Target, the growth inhibitor PemK from Pseudomonadota: MTVRGDLVTVSLQGDYGKPRPALIIQSNLLAELESVIVCPITSELRNALFRITIEPDLSNGLQALSQVMADKIATIPRAKIGKTFGRIDDERMRAVERALVLVTGIA

Starting nanobody, numbered sequentially along its chain: QVQLQESGGGLVQPGGSLRLSCAASGSTVSTNSVGWYRQAPGKQREPVAISFTGGTTNYAEPVKGRFTISRDNAQNKVYLQMNSLKPEDTAVYYCWLRSVSDYSESWGQGTQVTVSS

Predicted starting complex, target first:
Amino acid sequence: MTVRGDLVTVSLQGDYGKPRPALIIQSNLLAELESVIVCPITSELRNALFRITIEPDLSNGLQALSQVMADKIATIPRAKIGKTFGRIDDERMRAVERALVLVTGIA
Amino acid sequence: QVQLQESGGGLVQPGGSLRLSCAASGSTVSTNSVGWYRQAPGKQREPVAISFTGGTTNYAEPVKGRFTISRDNAQNKVYLQMNSLKPEDTAVYYCWLRSVSDYSESWGQGTQVTVSS
Repeated sequence: MTVRGDLVTVSLQGDYGKPRPALIIQSNLLAELESVIVCPITSELRNALFRITIEPDLSNGLQALSQVMADKIATIPRAKIGKTFGRIDDERMRAVERALVLVTGIA
Repeated sequence: QVQLQESGGGLVQPGGSLRLSCAASGSTVSTNSVGWYRQAPGKQREPVAISFTGGTTNYAEPVKGRFTISRDNAQNKVYLQMNSLKPEDTAVYYCWLRSVSDYSESWGQGTQVTVSS
């Protein structure tokens, strides 16, 4: 079961199945679907407008200073979701949500 | 295969100190996230202190200012210095290592810490 705000490992295509961190952004009302909407997370930091920087801590479980890539929304089969290793804090989640509104053109 | 072996646990009076040691083999302490978790009877395992690969060190709120995690990269060991111990620190303490490359986790067998008068 996935929960919005969870930080999970995912197996992305074409990368030999190497697990990558990702943020669950899918509504909890859709938890029974066989697919999950995520934003990938990277430790390869860049100066980009829609990247949300997160410092690692005990709650989020990230390994290093990382960025949520709000412009790289992906739908992943649930079978490709590996471990849940942490959760994003509310302040950072709100920043991600603001970025998603902008990158999707809703507002 | 990564193996982690804890030592240094035992019985100590409240206010006392212990130093836990974790010897790692099959992986390198210097290049991975390492730390300590604990599990009290009837409770879930919880993080105590983690040294992340990027240099950040985080502590659980109840142990801040009392516990210190450190690494000895030359001997491939991780330590937990525990000062001002309280009865609520009683738990099995586990050494933990997480690979930076695939997020795989390795755990030690645990060492018992008992704080009692």

All structures and binding effects described here are inferred by computation, not observed in experiments.

## Round 1: position 100

Problem: What happens when Val100, in the binder's CDR3 loop, is mutated to Gly?

Solution: The variant is predicted to bind better and becomes the parent sequence. Val100 packs against the target's Gln63, whereas Gly100 reaches it through a backbone hydrogen bond. Binder Gly54 also gains a backbone bond to Gln63, while binder Thr53 and Ser99 lose theirs. Glycine's flexibility may let the loops settle more comfortably around this glutamine.

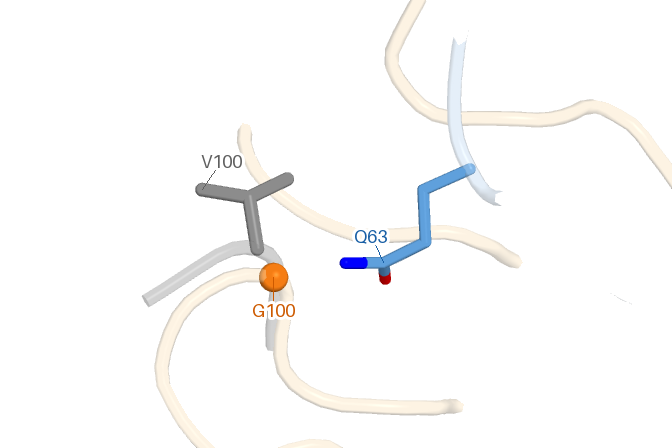
Val100 to Gly beside target Gln63, with the old side chain in gray, the new one in orange and target residues in blue. In every panel, a dashed line is a polar contact in that particular model; some don't hold up in repeat predictions, and the text doesn't count them.

## Round 2: position 105

Problem: How does the CDR3 mutation Glu105 to Asp affect the complex?

Solution: It is predicted to stabilize the complex and is carried forward. Both acids form a salt bridge with the target's Lys83, though the shorter Asp no longer packs against it. The backbone hydrogen bond to target Gln63 shifts from binder Gly100 to Ser99. Asp may hold the bridge with less flexibility to give up, but the contacts alone do not explain the gain.

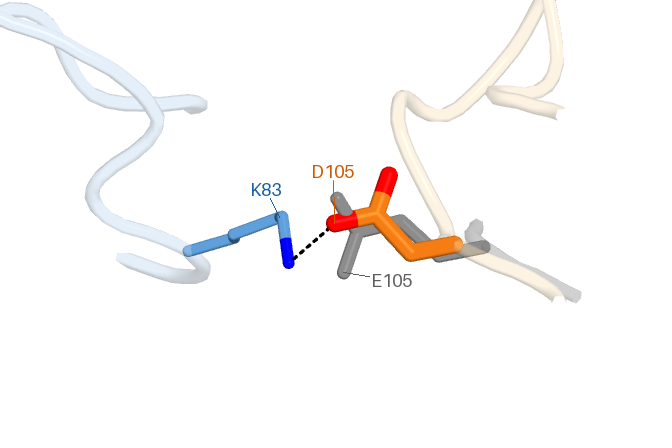
Glu105 to Asp beside target Lys83.

## Round 3: positions 98 and 105

Problem: What follows from combining Arg98 to Ile with Asp105 to Glu in CDR3?

Solution: This variant is far less likely to bind, by the model, and the parent sequence stays. No reliable bound structure emerges. In the parent, Arg98 hydrogen-bonds to the backbone of target Gly61 and rests against target Gln63, and an Ile side chain cannot donate that bond. Since Glu105 was accommodated earlier, losing Arg98 is the likelier cause, although it is not tested alone.

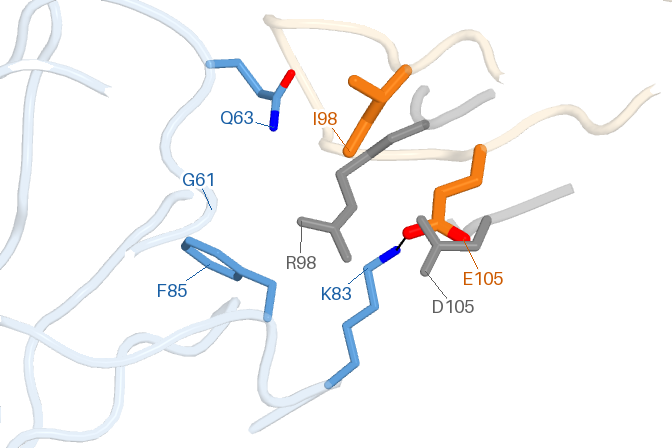
Arg98 to Ile and Asp105 to Glu, with target Gly61, Gln63 and Lys83.

## Round 4: position 103

Problem: What is the effect of Tyr103 to Phe in CDR3?

Solution: The mutation is expected to reduce affinity and is dropped. Both rings lie against the target's Thr9, Pro21, Gln63 and Phe85, and Phe103 even adds a backbone hydrogen bond to target Lys83. The result suggests that the tyrosine hydroxyl contributes something, though the contacts do not reveal what.

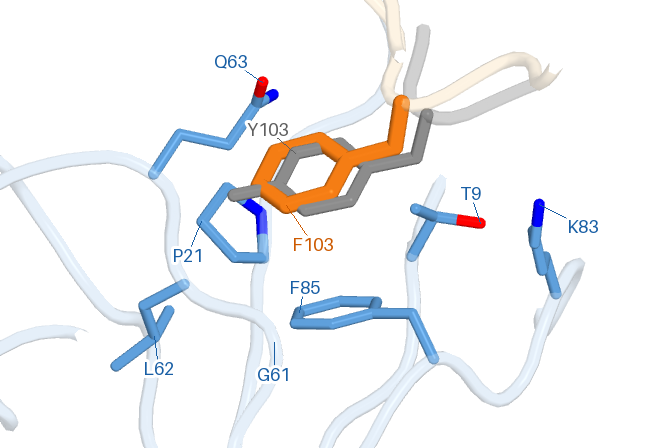
Tyr103 to Phe among target Thr9, Pro21, Gln63 and Phe85.

## Round 5: position 103

Problem: How does the binder fare with Tyr103 to Leu?

Solution: It is predicted to bind far worse, so Tyr103 remains. The model cannot place this variant on the target with confidence. Leu is hydrophobic, but it is shorter and branched, and probably cannot cover the patch around target Thr9 and Phe85 as a flat aromatic ring does.

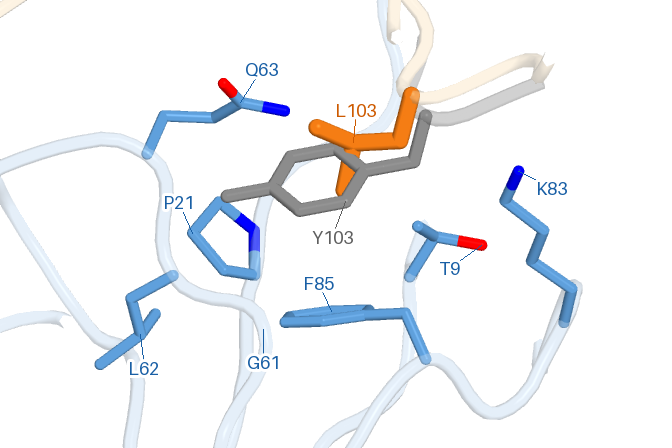
Tyr103 to Leu, with target Thr9, Pro21, Gln63 and Phe85.

## Round 6: positions 52 and 53

Problem: What do Phe52 to Ser and Thr53 to Arg do together in CDR2?

Solution: The pair is expected to enhance affinity, and this variant becomes the parent sequence. Phe52 packs on the target's Pro56, Asp57, Leu62 and Gln63, and Ser52 keeps only the Pro56 and Gln63 contacts. Where Thr53 only grazes Gln63, Arg53 forms a backbone-to-backbone hydrogen bond with it. Binder Asn58 and Arg98 also gain hydrogen bonds to the backbones of target Pro56 and Phe85, respectively. Removing the ring may let the backbones fit more closely, but neither mutation can be credited alone.

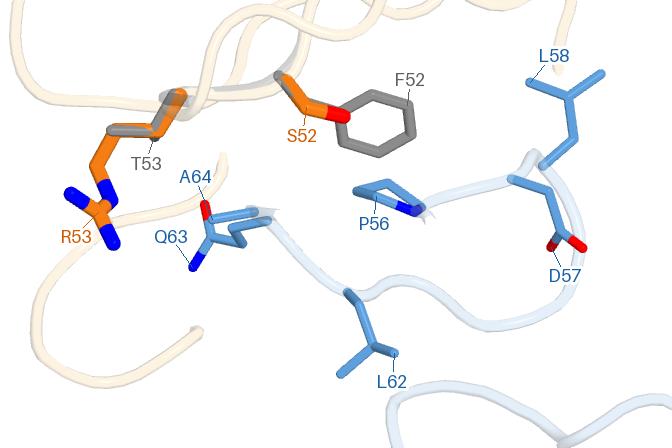
Phe52 to Ser and Thr53 to Arg near target Pro56, Asp57, Leu62 and Gln63.

## Round 7: positions 33 and 52

Problem: What comes of Ser33 to Val in CDR1 together with Ser52 to Arg in CDR2?

Solution: The variant scores far below the parent sequence and is discarded. Ser33 hydrogen-bonds to the target's Gln63, while Val can only pack against it. Arg52 adds bonds to the backbones of target Asp57 and Leu62, but binder Gly54 loses its bond to Gln63, and binder Arg98 loses its contacts with target Gly61 and Gln63. The new bonds apparently do not make up for the disturbed network, and either mutation could be responsible.

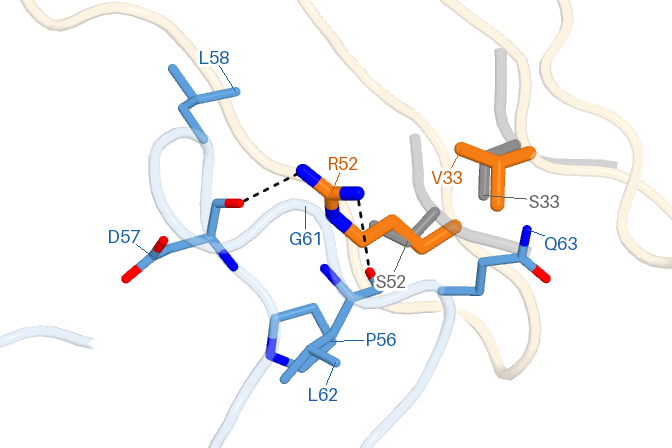
Ser33 to Val and Ser52 to Arg, with target Asp57, Gly61, Leu62 and Gln63.

## Round 8: positions 98 and 103

Problem: How does CDR3 respond to Arg98 to Tyr plus Tyr103 to Asp?

Solution: Binding is predicted to be far worse, and neither mutation is kept. The model finds no convincing complex. Tyr98 is unlikely to reproduce arginine's hydrogen bonds to the backbones of target Gly61 and Phe85, while Asp103 puts a small, charged group where a ring covered target Thr9, Gln63 and Phe85. Either loss might be enough.

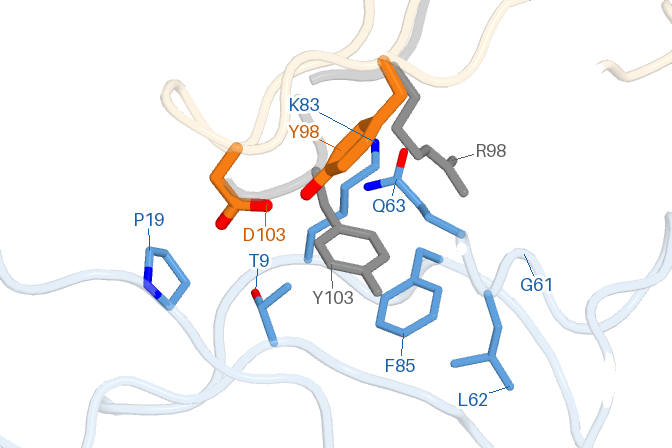
Arg98 to Tyr and Tyr103 to Asp, laid onto the parent's pose near target Thr9, Gly61, Gln63 and Phe85.

## Round 9: positions 58 and 101

Problem: What changes with Asn58 to Ile in CDR2 and Ser101 to Gln in CDR3?

Solution: The variant scores about level with the parent sequence, which is retained. Ile58 replaces asparagine's hydrogen bond to the backbone of target Pro56 with packing, and still touches target Asp57 and Leu58. Binder Ser52 gains a bond to the backbone of target Gln63. With either Ser or Gln, position 101 only brushes the target near Pro19. The gains and losses may simply balance.

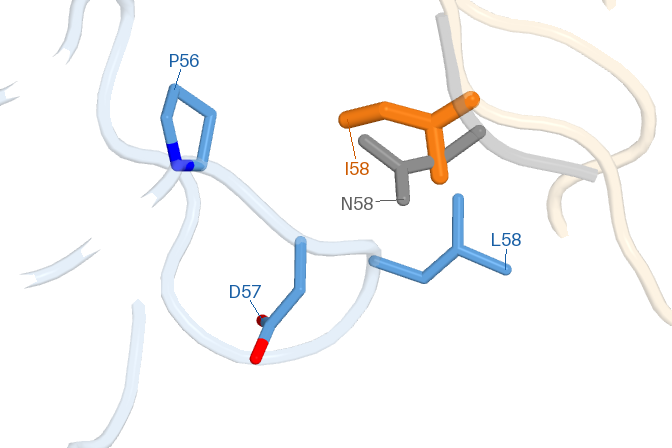
Asn58 to Ile beside target Pro56, Asp57 and Leu58.

## Round 10: position 102

Problem: What does Asp102 to Pro do in CDR3?

Solution: By the model, it makes the binder far less likely to bind, so Asp102 stays. No trustworthy binding pose is found. Asp102 packs against the target's Pro19, a modest contact for so large an effect. Proline restricts the backbone and removes its amide hydrogen, which may distort the loop that presents the binder's Tyr103.

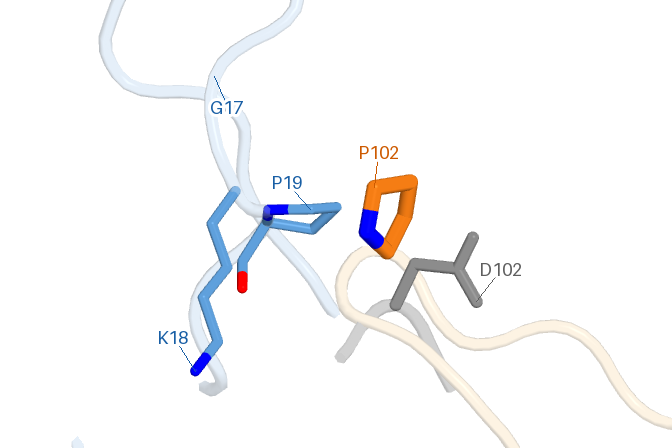
Asp102 to Pro, laid onto the parent's pose near target Gly17, Lys18 and Pro19.

## Round 11: positions 53 and 103

Problem: What results from Arg53 to Glu in CDR2 alongside Tyr103 to Phe in CDR3?

Solution: The pair is predicted to destabilize the complex greatly and is set aside. Glu53 keeps the backbone bond to target Gln63, and Phe103 keeps the ring's packing while also touching target Pro21. Binder Thr56 loses contact with target Pro56, but these shifts hardly explain the drop. Phe103 was already unfavorable in an earlier parent, and reversing the charge at position 53 may add to the cost.

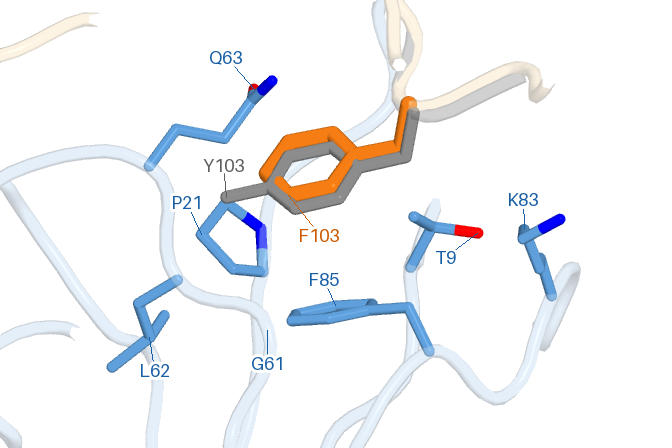
Tyr103 to Phe beside target Thr9, Pro21, Gln63 and Phe85.

## Round 12: position 103

Problem: How does Tyr103 to Gln compare with the parent sequence?

Solution: It scores far below the parent and is not adopted. The model gives no dependable arrangement of the two proteins. Gln offers a polar tip, as Tyr does, but lacks the broad ring that lies on target Thr9, Gln63 and Phe85. Polarity alone seems insufficient here.

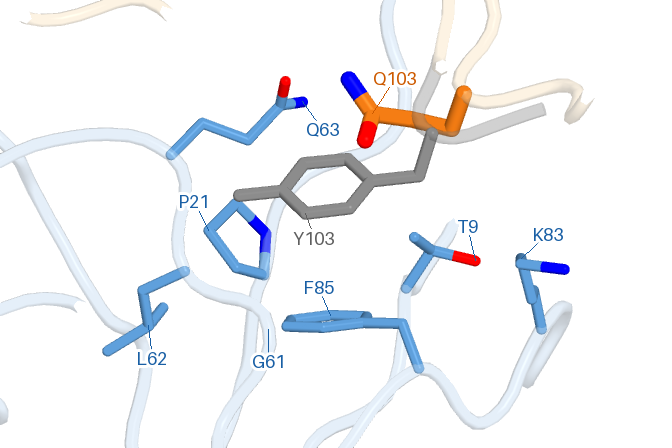
Tyr103 to Gln, laid onto the parent's pose near target Thr9, Gln63 and Phe85.

## Round 13: positions 53 and 99

Problem: What is the effect of Arg53 to Phe in CDR2 with Ser99 to Leu in CDR3?

Solution: Together they are expected to reduce affinity, leaving the parent sequence in place. Both positions keep their backbone hydrogen bonds to target Gln63, and neither hydrophobic side chain gains packing. Meanwhile, binder Asp105 loses its salt bridge with target Lys83. That loss may contribute, though it cannot be assigned to either mutation.

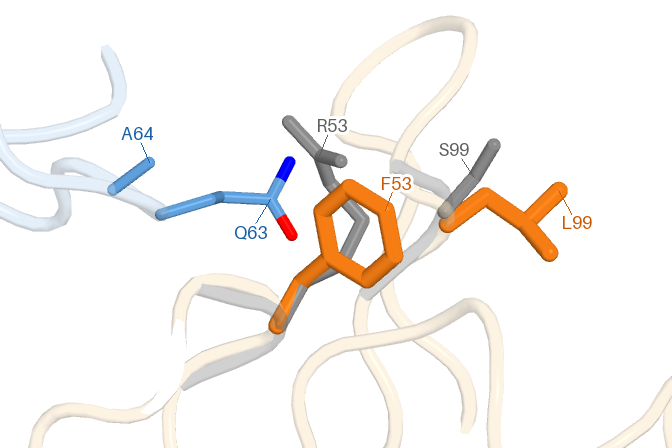
Arg53 to Phe and Ser99 to Leu near target Gln63 and Ala64.

## Round 14: position 54

Problem: How does Gly54 to Arg in CDR2 affect binding?

Solution: The variant is predicted to bind worse, and Gly54 is kept. Arg54 preserves the backbone bond to target Gln63 and adds packing on target Ala64, so lost contacts are not the explanation. This part of the loop may prefer a backbone shape that glycine adopts more easily than other residues.

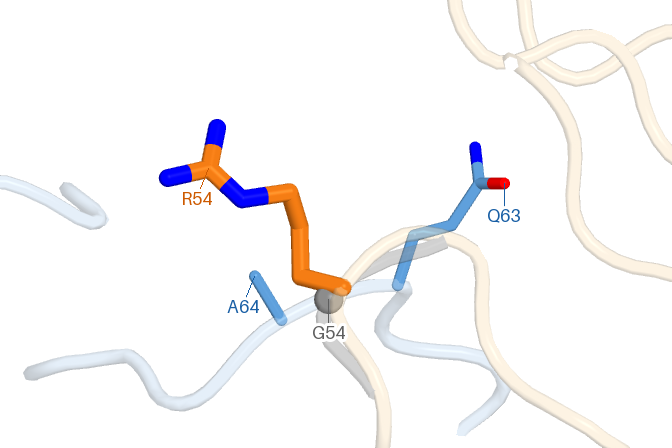
Gly54 to Arg beside target Gln63 and Ala64.

## Round 15: positions 50 and 98

Problem: What happens with Ile50 to Val in CDR2 and Arg98 to Trp in CDR3?

Solution: The combination is much less likely to bind, by the model, and is dropped. Its position on the target cannot be modelled reliably. Val shortens a side chain that packs on target Leu58, and the rigid Trp is unlikely to match arginine's bonds to the backbones of target Gly61 and Phe85. Rounds 3 and 8 also point toward Arg98, although each includes a second mutation.

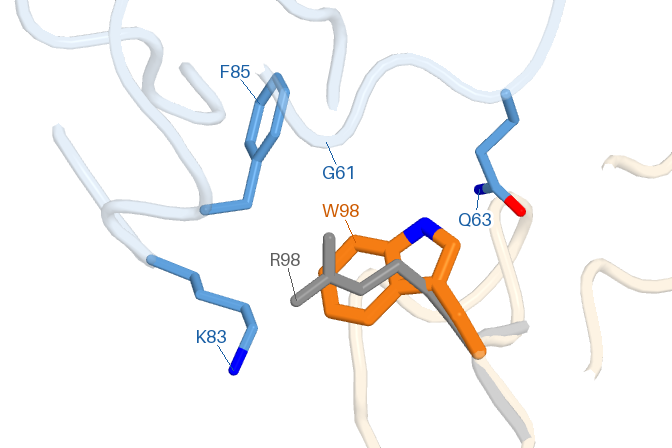
Arg98 to Trp, laid onto the parent's pose near target Gly61, Gln63, Lys83 and Phe85.

## Round 16: positions 52 and 54

Problem: What do Ser52 to Met and Gly54 to Gln do together in CDR2?

Solution: They are predicted to destabilize the complex severely, and the parent sequence stands. Met52 adds packing on target Asp57, and Gln54 on target Ala64. However, binder Arg53 loses its backbone bond to target Gln63, and binder Thr56 and Asn58 lose their contacts with target Pro56. The added bulk probably pushes CDR2 out of its close fit.

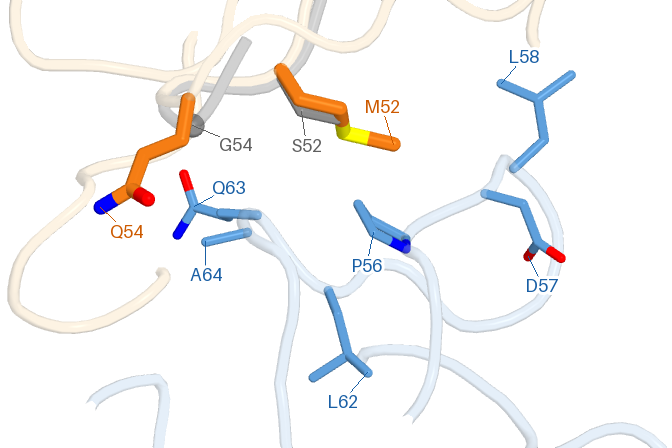
Ser52 to Met and Gly54 to Gln near target Pro56, Asp57, Gln63 and Ala64.

## What the predictions favor

The best design comes from round 6 and carries Phe52 to Ser, Thr53 to Arg, Val100 to Gly and Glu105 to Asp. It is predicted to bind far better than the starting nanobody, with a confidently modelled interface.

Final sequence: QVQLQESGGGLVQPGGSLRLSCAASGSTVSTNSVGWYRQAPGKQREPVAISSRGGTTNYAEPVKGRFTISRDNAQNKVYLQMNSLKPEDTAVYYCWLRSGSDYSDSWGQGTQVTVSS

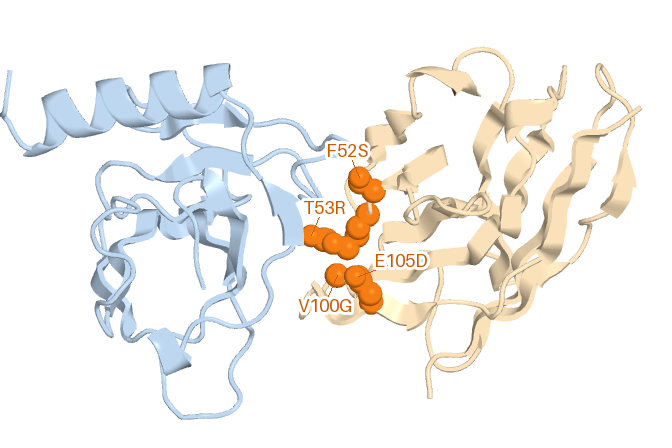
The final complex, with the target in pale blue, the binder in pale orange and side chains that differ from the start as orange spheres.

The target's Gln63 is the hub of the interface, hydrogen-bonded by the binder's Ser33 and the backbones of its Arg53, Gly54 and Ser99. Around this hub, the predictions favor small binder residues: Gly at 54 and 100, and Ser at 52 together with Arg53.

In CDR3, they favor Tyr103 against target Thr9, Gln63 and Phe85, Arg98 reaching the backbones of target Gly61 and Phe85, and Asp105 paired with target Lys83. Target Leu58 is met by the binder's hydrophobic Pro47 and Ile50, while binder positions 58 and 101 appear more tolerant.

The predictions argue against replacing the binder's Tyr103, even with Phe, and against proline at 102. Judging from paired mutations, they also disfavor losing Arg98 or adding bulk at 52. Extra contacts alone are a poor guide on this target, where the model appears to prefer a close backbone fit around Gln63.